The target is a blue (type 1) copper domain-containing protein.

Target sequence: MRPYVLAACLTVMPLTAAYADAVEVVATPASASGEITEIAIKDMAYGPANVKVKRGTIVRWKNDDEVAHNVQLRGGPAKGWDKAQGPMLNKDESYALKFNEAGSYKYICTPHSIAMKGEVIVE

Starting nanobody, numbered sequentially along the chain: QVQLVESGGALVQPGGSLRLSCAASGFILDIGLARWYRQAPGKEREWVAGMFLESSLISYEDSVKGRFTISRDDARNTVYLQMNSLKPEDTAVYYCNVVTDDEYWGQGTQVTVSS

Co-folded model of the target and the binder:
């Protein structure tokens, strides 16, 4: 039997940070700061439905409808995000995402996916 | 190919009623979103009412709530707008709009509310 050196001291899996998300959920949408693009959810639609933004831009959706809506990402360059589904937003509630990686991010309203579609193009 | 045709627009007196129809052909009104818009001369087209077809969930613009009712008849593949207690400010061309994988518009039907 011989004692041996533990390698465990080395793998600070901040290597998880090496997978920095292409899209980050903004925890406090109403108080977010920085470059913000606003999308109203109104008249049973996203307005505007399609936007172009720079990397690092926060996109903030606010529901102005009486009917609840959400944002569910359905496409883009993010690893493992393909099921990213925001909460259902009641009237006046907001949801915000920060887009860190260039690409096309298509999204829907989960229960209204046929009629309510949008896209964030990140440059 | 796909067509939406509005009908039922007319001249009516204030306080009167009309029912607008939006008949769809080339596709079935079973999923997606049916909406009514209106456009008065020199104004932007504005949303009036909408219905998610699969759930029949309905919403109205505030100024028409309680006066207008959106409905549908699946057998006739048609969406309706029942307009009651009409006011001069309801004068507009009314458009049917349907969103599926694509977005479709009708040609419009004129509603004029005047004494």
């Amino acid at each position: 039997m011989r004692p041996y050196v533990l390698a465990a001291c080395l793998t600070v899996m901040p290597l998880t940070a090496a997978y920095a998300d292409a899209v980050e959920v903004v925890a406090t949408p109403a108080s977010a700061s920085g470059e913000i693009t606003e999308i109203a959810i109104k008249d049973m639609a996203y307005g505007p439905a399609n936007v172009k933004v720079k990397r690092g831009t926060i996109v903030r959706w606010k529901n102005d409808d009486e009917v609840a809506h959400n944002v569910q990402l359905r496409g883009g360059p993010a690893k493992g995000w393909d099921k990213a589904q925001g909460p259902m937003l009641n009237k006046d509630e907001s949801y915000a995402l920060k887009f860190n990686e260039a690409g096309s991010y298509k999204y829907i309203c989960t229960p209204h996916s046929i009629a309510m579609k949008g896209e964030v193009i990140v440059e | 190919q796909v067509q939406l045709v509005e009908s039922g627009g007319a001249l009516v007196q204030p306080g009167g009623s009309l029912r607008l129809s939006c008949a769809a052909s080339g596709f079935i009104l079973d999923i997606g979103l049916a909406r009514w818009y209106r456009q008065a001369p020199g104004k932007e087209r504005e949303w009036v009412a909408g219905m998610f077809l699969e759930s029949s969930l309905i919403s109205y613009e505030d100024s028409v709530k309680g006066r207008f009712t959106i409905s549908r008849d699946d057998a006739r593949n048609t969406v309706y707008l029942q307009m009651n207690s009409l006011k001069p400010e309801d004068t507009a061309v009314y458009y049917c709009n349907v969103v599926t994988d694509d977005e479709y518009w009708g040609q419009g039907t004129q509603v004029t509310v005047s004494s």

All structures and effects of sequence changes described here are computed, not measured.

The first step makes the replacements Glu54Asp and Ile58Thr in the binder's CDR2. One would expect this variant to bind more weakly than the starting design, which serves as the template. In that design, Glu54 only grazes target Pro111, and Ile58 grazes target Met44. Both side chains become shorter, and the variant cannot be placed reliably on the target. Such light contacts do not readily explain the loss, and neither replacement is kept.

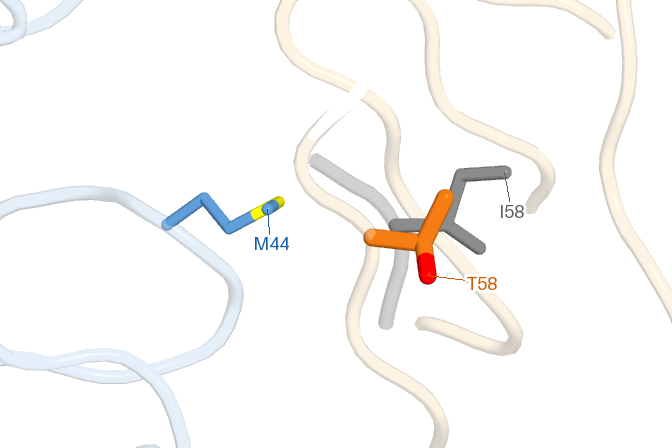
Ile58Thr beside target Met44, with the old side chain in gray, the new one in orange and the target in blue. Each close-up shows one of several predicted models, with close polar atoms joined by dashes; only those that persist from model to model count as bonds in the text.

The next step is Phe52Tyr, also in CDR2. The predicted binding outcome, relative to the template, is a gain. Phe52 rests against target Met44, His69, His112 and Met116. Tyrosine keeps the packing with Met44 and His112 and adds a hydrogen bond to the Met44 backbone. The binder's framework Tyr37 also now lies against target Asp43 and hydrogen-bonds to it. The added hydroxyl probably anchors the ring by pairing with a polar backbone group beside a largely nonpolar patch. This variant becomes the template.

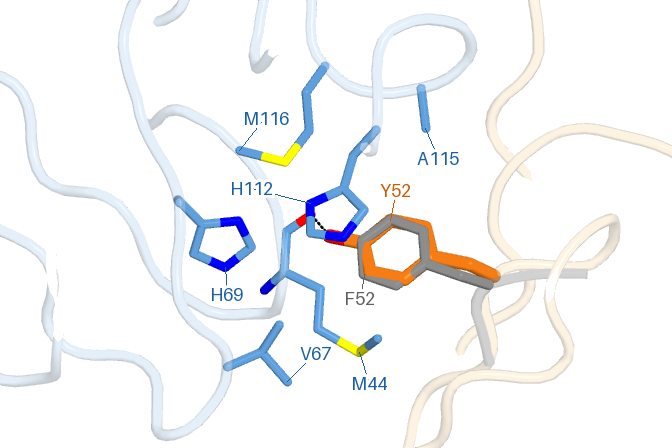
Phe52Tyr among target Met44, His69, His112 and Met116.

Asp30Ser, Tyr52Phe and Leu57Tyr come next, giving a variant predicted to be a far worse binder than the template. Asp30 in CDR1 has no stable target contact, while Leu57 in CDR2 sits against target Val67. The variant has no dependable pose. It lacks the Tyr52 hydroxyl and may crowd Val67 with the larger ring at 57, but these effects cannot be separated. The template stands.

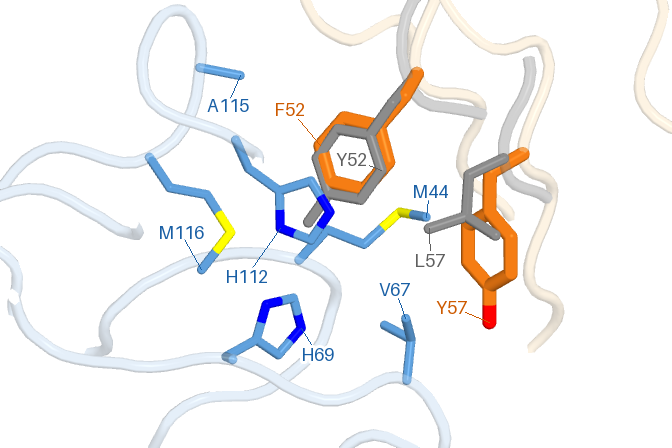
Tyr52Phe and Leu57Tyr with target Met44, Val67 and His112.

With Leu33Phe and Arg35Gly in CDR1 and Gly50Thr in CDR2, one would expect much weaker binding than the template's. Leu33 nestles against target Met44 and Ala115, Arg35 hydrogen-bonds to the backbone of target Asp43, and Gly50 just reaches Met44. No convincing complex emerges after the change. Added bulk around Met44 and removal of the arginine's hydrogen bond are both plausible causes, and all three replacements are dropped.

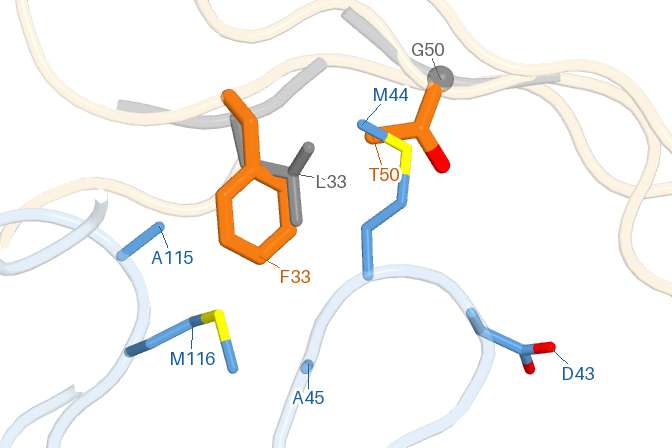
Leu33Phe and Gly50Thr, overlaid on the template's pose, near target Asp43, Met44 and Ala115.

For Ile31Leu, Leu33Tyr and Tyr52Asn, the computed binding outcome is a large loss. In the template, Ile31 of CDR1 meets target Ile114, while Leu33 and Tyr52 share target Met44. The variant's placement is uncertain. Asparagine can form hydrogen bonds but lacks a ring's broad surface, and tyrosine may be too large at 33, so the nonpolar fit could suffer in either place. The template is unchanged.

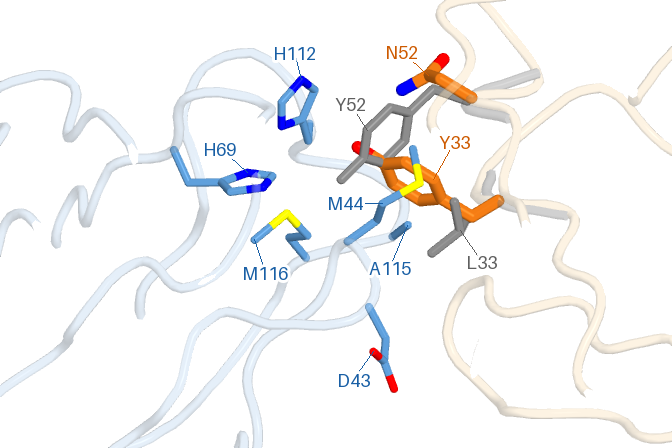
Leu33Tyr and Tyr52Asn, overlaid on the template's pose, with target Met44, His112 and Ala115.

The variant carrying Tyr52Val and Asp101Phe is modelled as a much poorer binder than the template. Asp101 in CDR3 forms a salt bridge with target Lys117, which phenylalanine cannot make. Valine's side chain likewise cannot supply the hydrogen bond from Tyr52 to target Met44. Either removal could account for the result, and there is no trustworthy new pose to consult. Both are set aside.

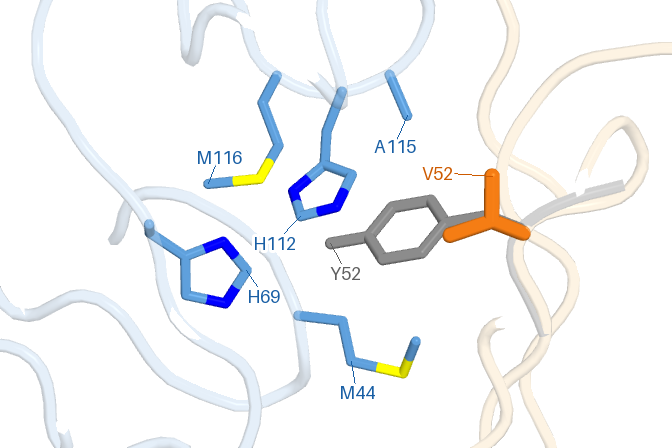
Tyr52Val, overlaid on the template's pose, facing target Met44, His69 and His112.

Pairing Tyr52Phe with Thr100Leu in CDR3, one would expect far weaker binding than with the template. Phe52 returns to its earlier contacts with target Met44, His69, His112 and Met116, without the backbone hydrogen bond, and binder Tyr37 lets go of target Asp43. This mirrors the Phe52Tyr step and suggests that the hydroxyl helps seat the wider interface. Residue 100 only brushes target Ile114 before and after, so the contacts do not explain why the loss is so large. The template keeps Tyr52 and Thr100.

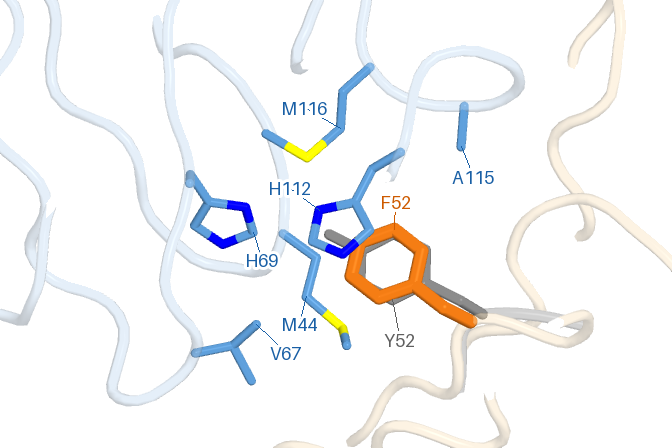
Tyr52Phe among target Met44, His69, His112 and Met116.

The predicted binding outcome for Ser59Lys alone, in CDR2, is a heavy loss. The small serine fits against target Met44, whereas the lysine variant finds no settled position. A long, charged side chain probably has too little room beside the methionine, and would be costly to bury there. Ser59 stays.

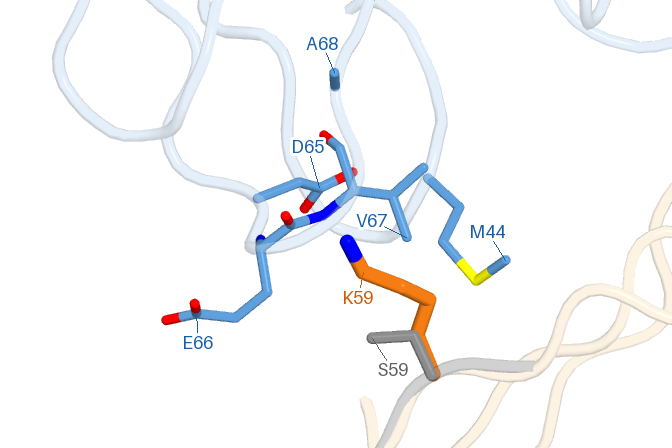
Ser59Lys, overlaid on the template's pose, near target Met44, Glu66 and Val67.

Gly32Asp, Arg35Leu and Leu57Tyr together are predicted to make a far worse binder than the template. Gly32 in CDR1 skims target Ile114 and Ala115, nonpolar neighbors that offer a carboxylate little. The other replacements remove the arginine that bonds to target Asp43 and enlarge the side chain facing target Val67. The new contacts cannot be read with confidence, and any of the three could be responsible. None is carried forward.

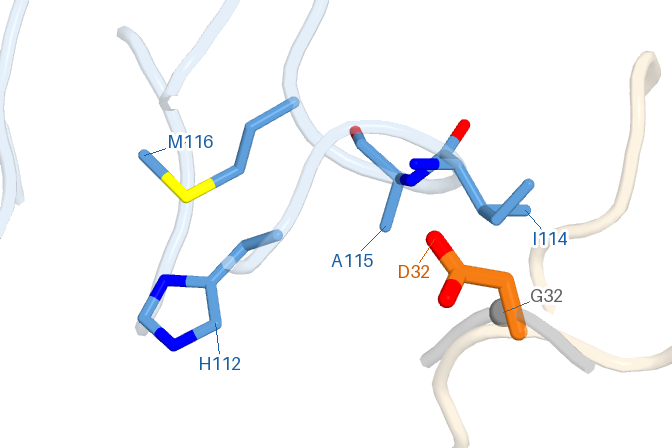
Gly32Asp, overlaid on the template's pose, beside target Ile114 and Ala115.

The following step combines Leu33Phe, Leu57Asp and Val99Leu, and one would expect it to weaken binding greatly. Leu33 and CDR3's Val99 both touch target Ala115, so enlarging them together may overfill that space. Aspartate at 57 also brings a charge to where leucine meets the nonpolar target Val67. Both explanations are tentative without a reliable pose, and the template is retained.

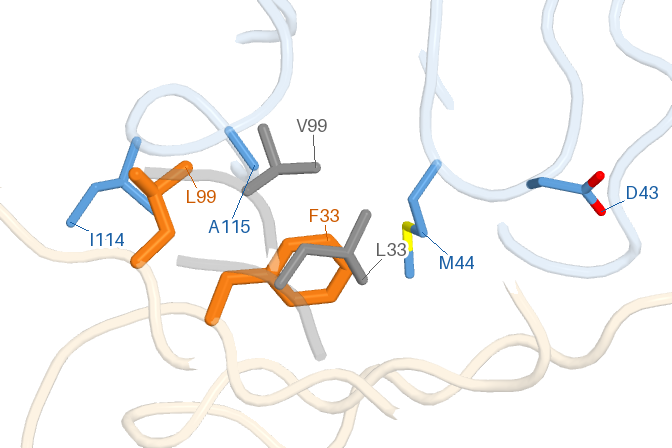
Leu33Phe and Val99Leu with target Met44, Ile114 and Ala115.

For Gly50Ile on its own, the modelled binding outcome is a large loss. Gly50 makes only glancing contact with target Met44, yet the isoleucine variant has no clear binding arrangement. The likely value of glycine here is the room it leaves for the methionine and the binder side chains around it. The template keeps it.

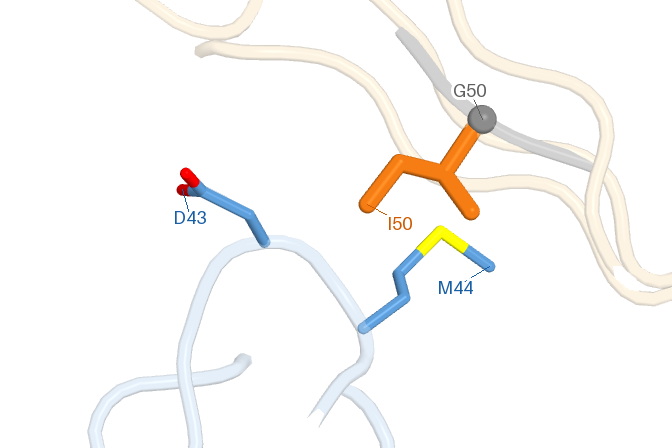
Gly50Ile, overlaid on the template's pose, next to target Asp43 and Met44.

The variant with Ile31Phe, Arg35Leu and Ser59Ala is computed to be a much worse binder than the template. It puts a bulky ring where Ile31 meets target Ile114, gives up the arginine's hydrogen bond to target Asp43, and removes a hydroxyl beside target Met44. Its pose is in doubt. Each step so far that removes Arg35 fares badly, which hints that the bond matters, although other replacements always accompany it. The template stays as it is.

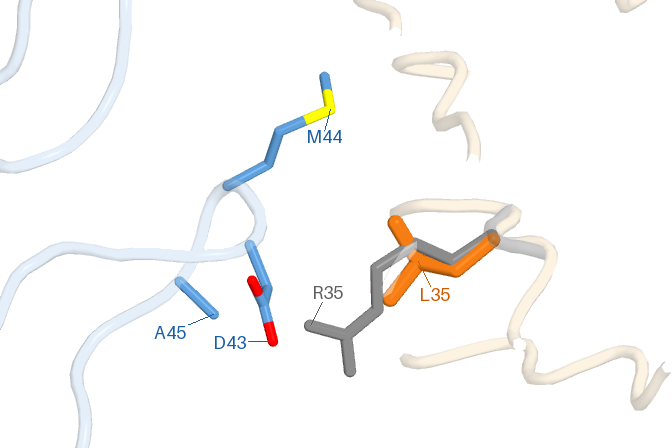
Arg35Leu, overlaid on the template's pose, near target Asp43, Met44 and Ala45.

One would expect the Tyr52Met variant to bind far more weakly than the template, and its position on the target is unresolved. Methionine is hydrophobic, but it has neither the flat ring that lies against target Met44 and His112 nor a hydroxyl for the Met44 backbone. Nonpolar bulk alone appears insufficient, and Tyr52 remains.

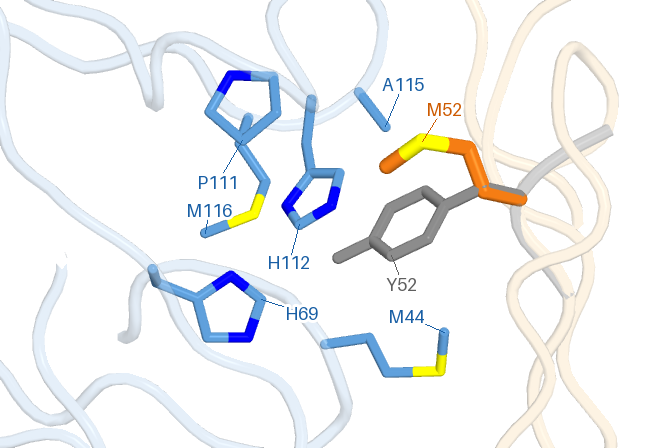
Tyr52Met, overlaid on the template's pose, among target Met44, His69, His112 and Met116.

The predicted binding outcome for Leu33Ser, compared with the template, is a steep loss. Leucine spans target Met44 and Ala115, while the serine variant yields no credible complex. A short, polar side chain probably leaves a gap between these nonpolar residues. As the only replacement in this step, it shows that position 33 matters in its own right, and Leu33 is kept.

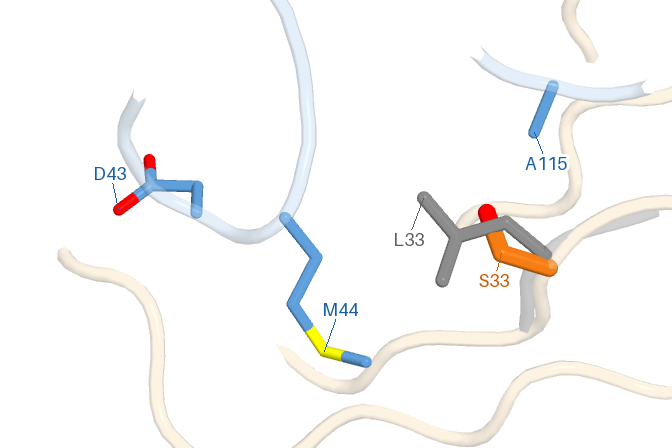
Leu33Ser, overlaid on the template's pose, with target Asp43, Met44 and Ala115.

Ala34Val, Ser55Asp and Val99Ile, one in each CDR, give a variant modelled as a better binder than the template. Residue 34 has no lasting target contact in either form, while Asp55 comes just within reach of target His112. Ile99 keeps valine's contact with target Ala115, and binder Tyr52 now packs there too. Isoleucine adds one carbon while preserving valine's branching, which may tighten the fit, but the gain cannot be assigned to any one replacement. All three enter the template.

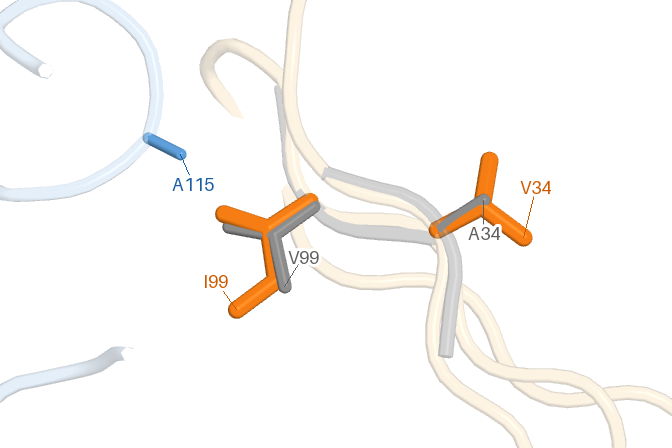
Val99Ile and Ala34Val with target Ala115.

With Gly32Glu and Leu33Phe, one would expect much weaker binding than with the new template. Gly32 lightly touches target Ile114 and Ala115, and Leu33 fits against target Met44 and Ala115. The variant cannot be positioned with any assurance. A charge at 32 and a ring at 33 may each be hard to accommodate on this nonpolar surface, in line with earlier steps, though neither is tested alone. Both are discarded.

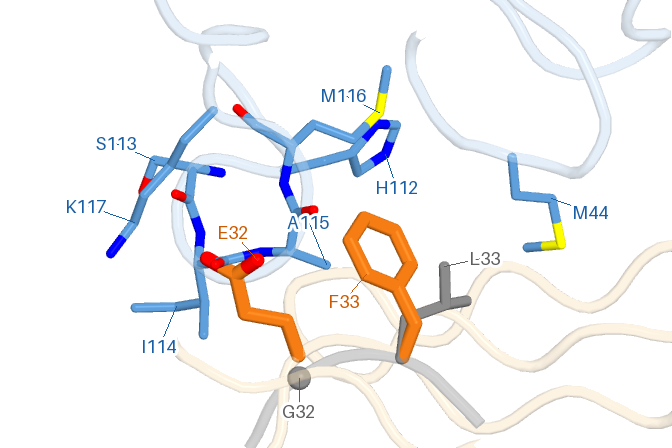
Leu33Phe and Gly32Glu, overlaid on the template's pose, near target Met44, Ile114 and Ala115.

For Ile28Thr and Ser59Gly, the computed binding outcome is a gain over the template. Residue 28 in CDR1 makes no consistent target contact before or after. Where Ser59 presses against target Met44, glycine only grazes Met44 and Val67, and binder Asp55 now hydrogen-bonds to target His112. Removing the side chain may let CDR2 settle into a better position, which would agree with the poor result for lysine, although a contribution from Thr28 cannot be excluded. Both replacements are kept.

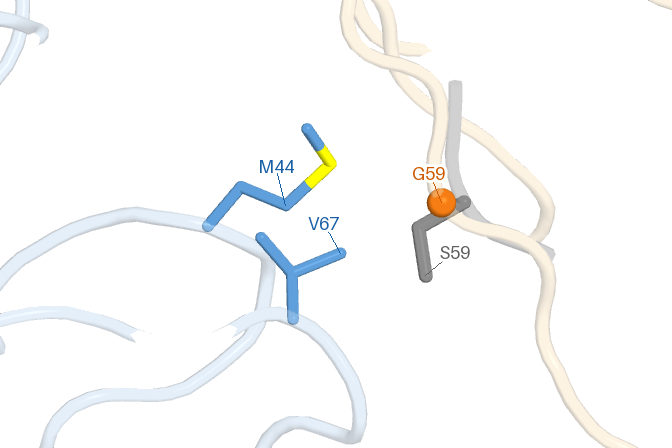
Ser59Gly beside target Met44 and Val67.

This variant is the best design overall: QVQLVESGGALVQPGGSLRLSCAASGFTLDIGLVRWYRQAPGKEREWVAGMYLEDSLIGYEDSVKGRFTISRDDARNTVYLQMNSLKPEDTAVYYCNVITDDEYWGQGTQVTVSS

It carries Ile28Thr, Ala34Val, Phe52Tyr, Ser55Asp, Ser59Gly and Val99Ile. It is predicted to bind far better than the starting design, with moderate confidence in the modelled interface.

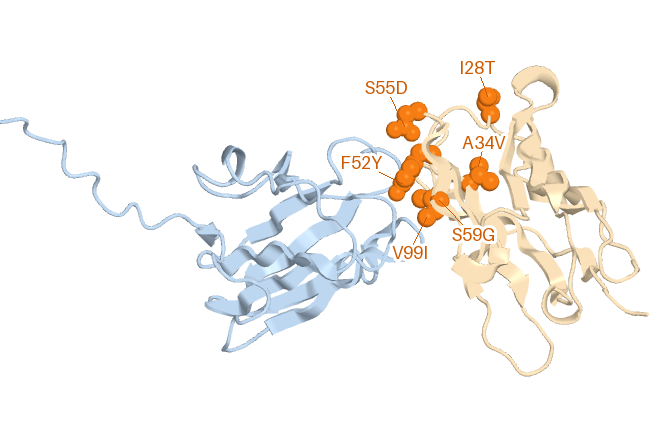
The final complex, with the target in pale blue, the binder in pale orange and the side chains that differ from the start as orange spheres.

The predictions favor a binder that fits closely around target Met44 and Ala115 and secures that packing with hydrogen bonds. The clearest preference is for tyrosine at binder position 52, whose ring covers target Met44, His69, His112, Ala115 and Met116 while its hydroxyl reaches the Met44 backbone. Single replacements also support leucine at 33 and very small residues at 50 and 59. Medium-sized aliphatic side chains complete the patch, with Ile31 on target Ile114, Leu57 on target Val67 and Ile99 on target Ala115, though the evidence for these comes from combined replacements.

Around this patch, the favored design holds target Asp43 with Arg35, Tyr37 and Trp47, and pairs Asp55 with target His112 and Asp101 with target Lys117. Binder Asp62 lies near the like-charged target Glu66, a possible repulsion that remains untested. The predictions argue against giving up the ring or hydroxyl at 52, making 33 small and polar, or adding bulk at 50 or 59. Less directly, they also disfavor aromatic rings at 31, 33 or 57, acidic residues at 32 or 57, and removal of Arg35 or Asp101.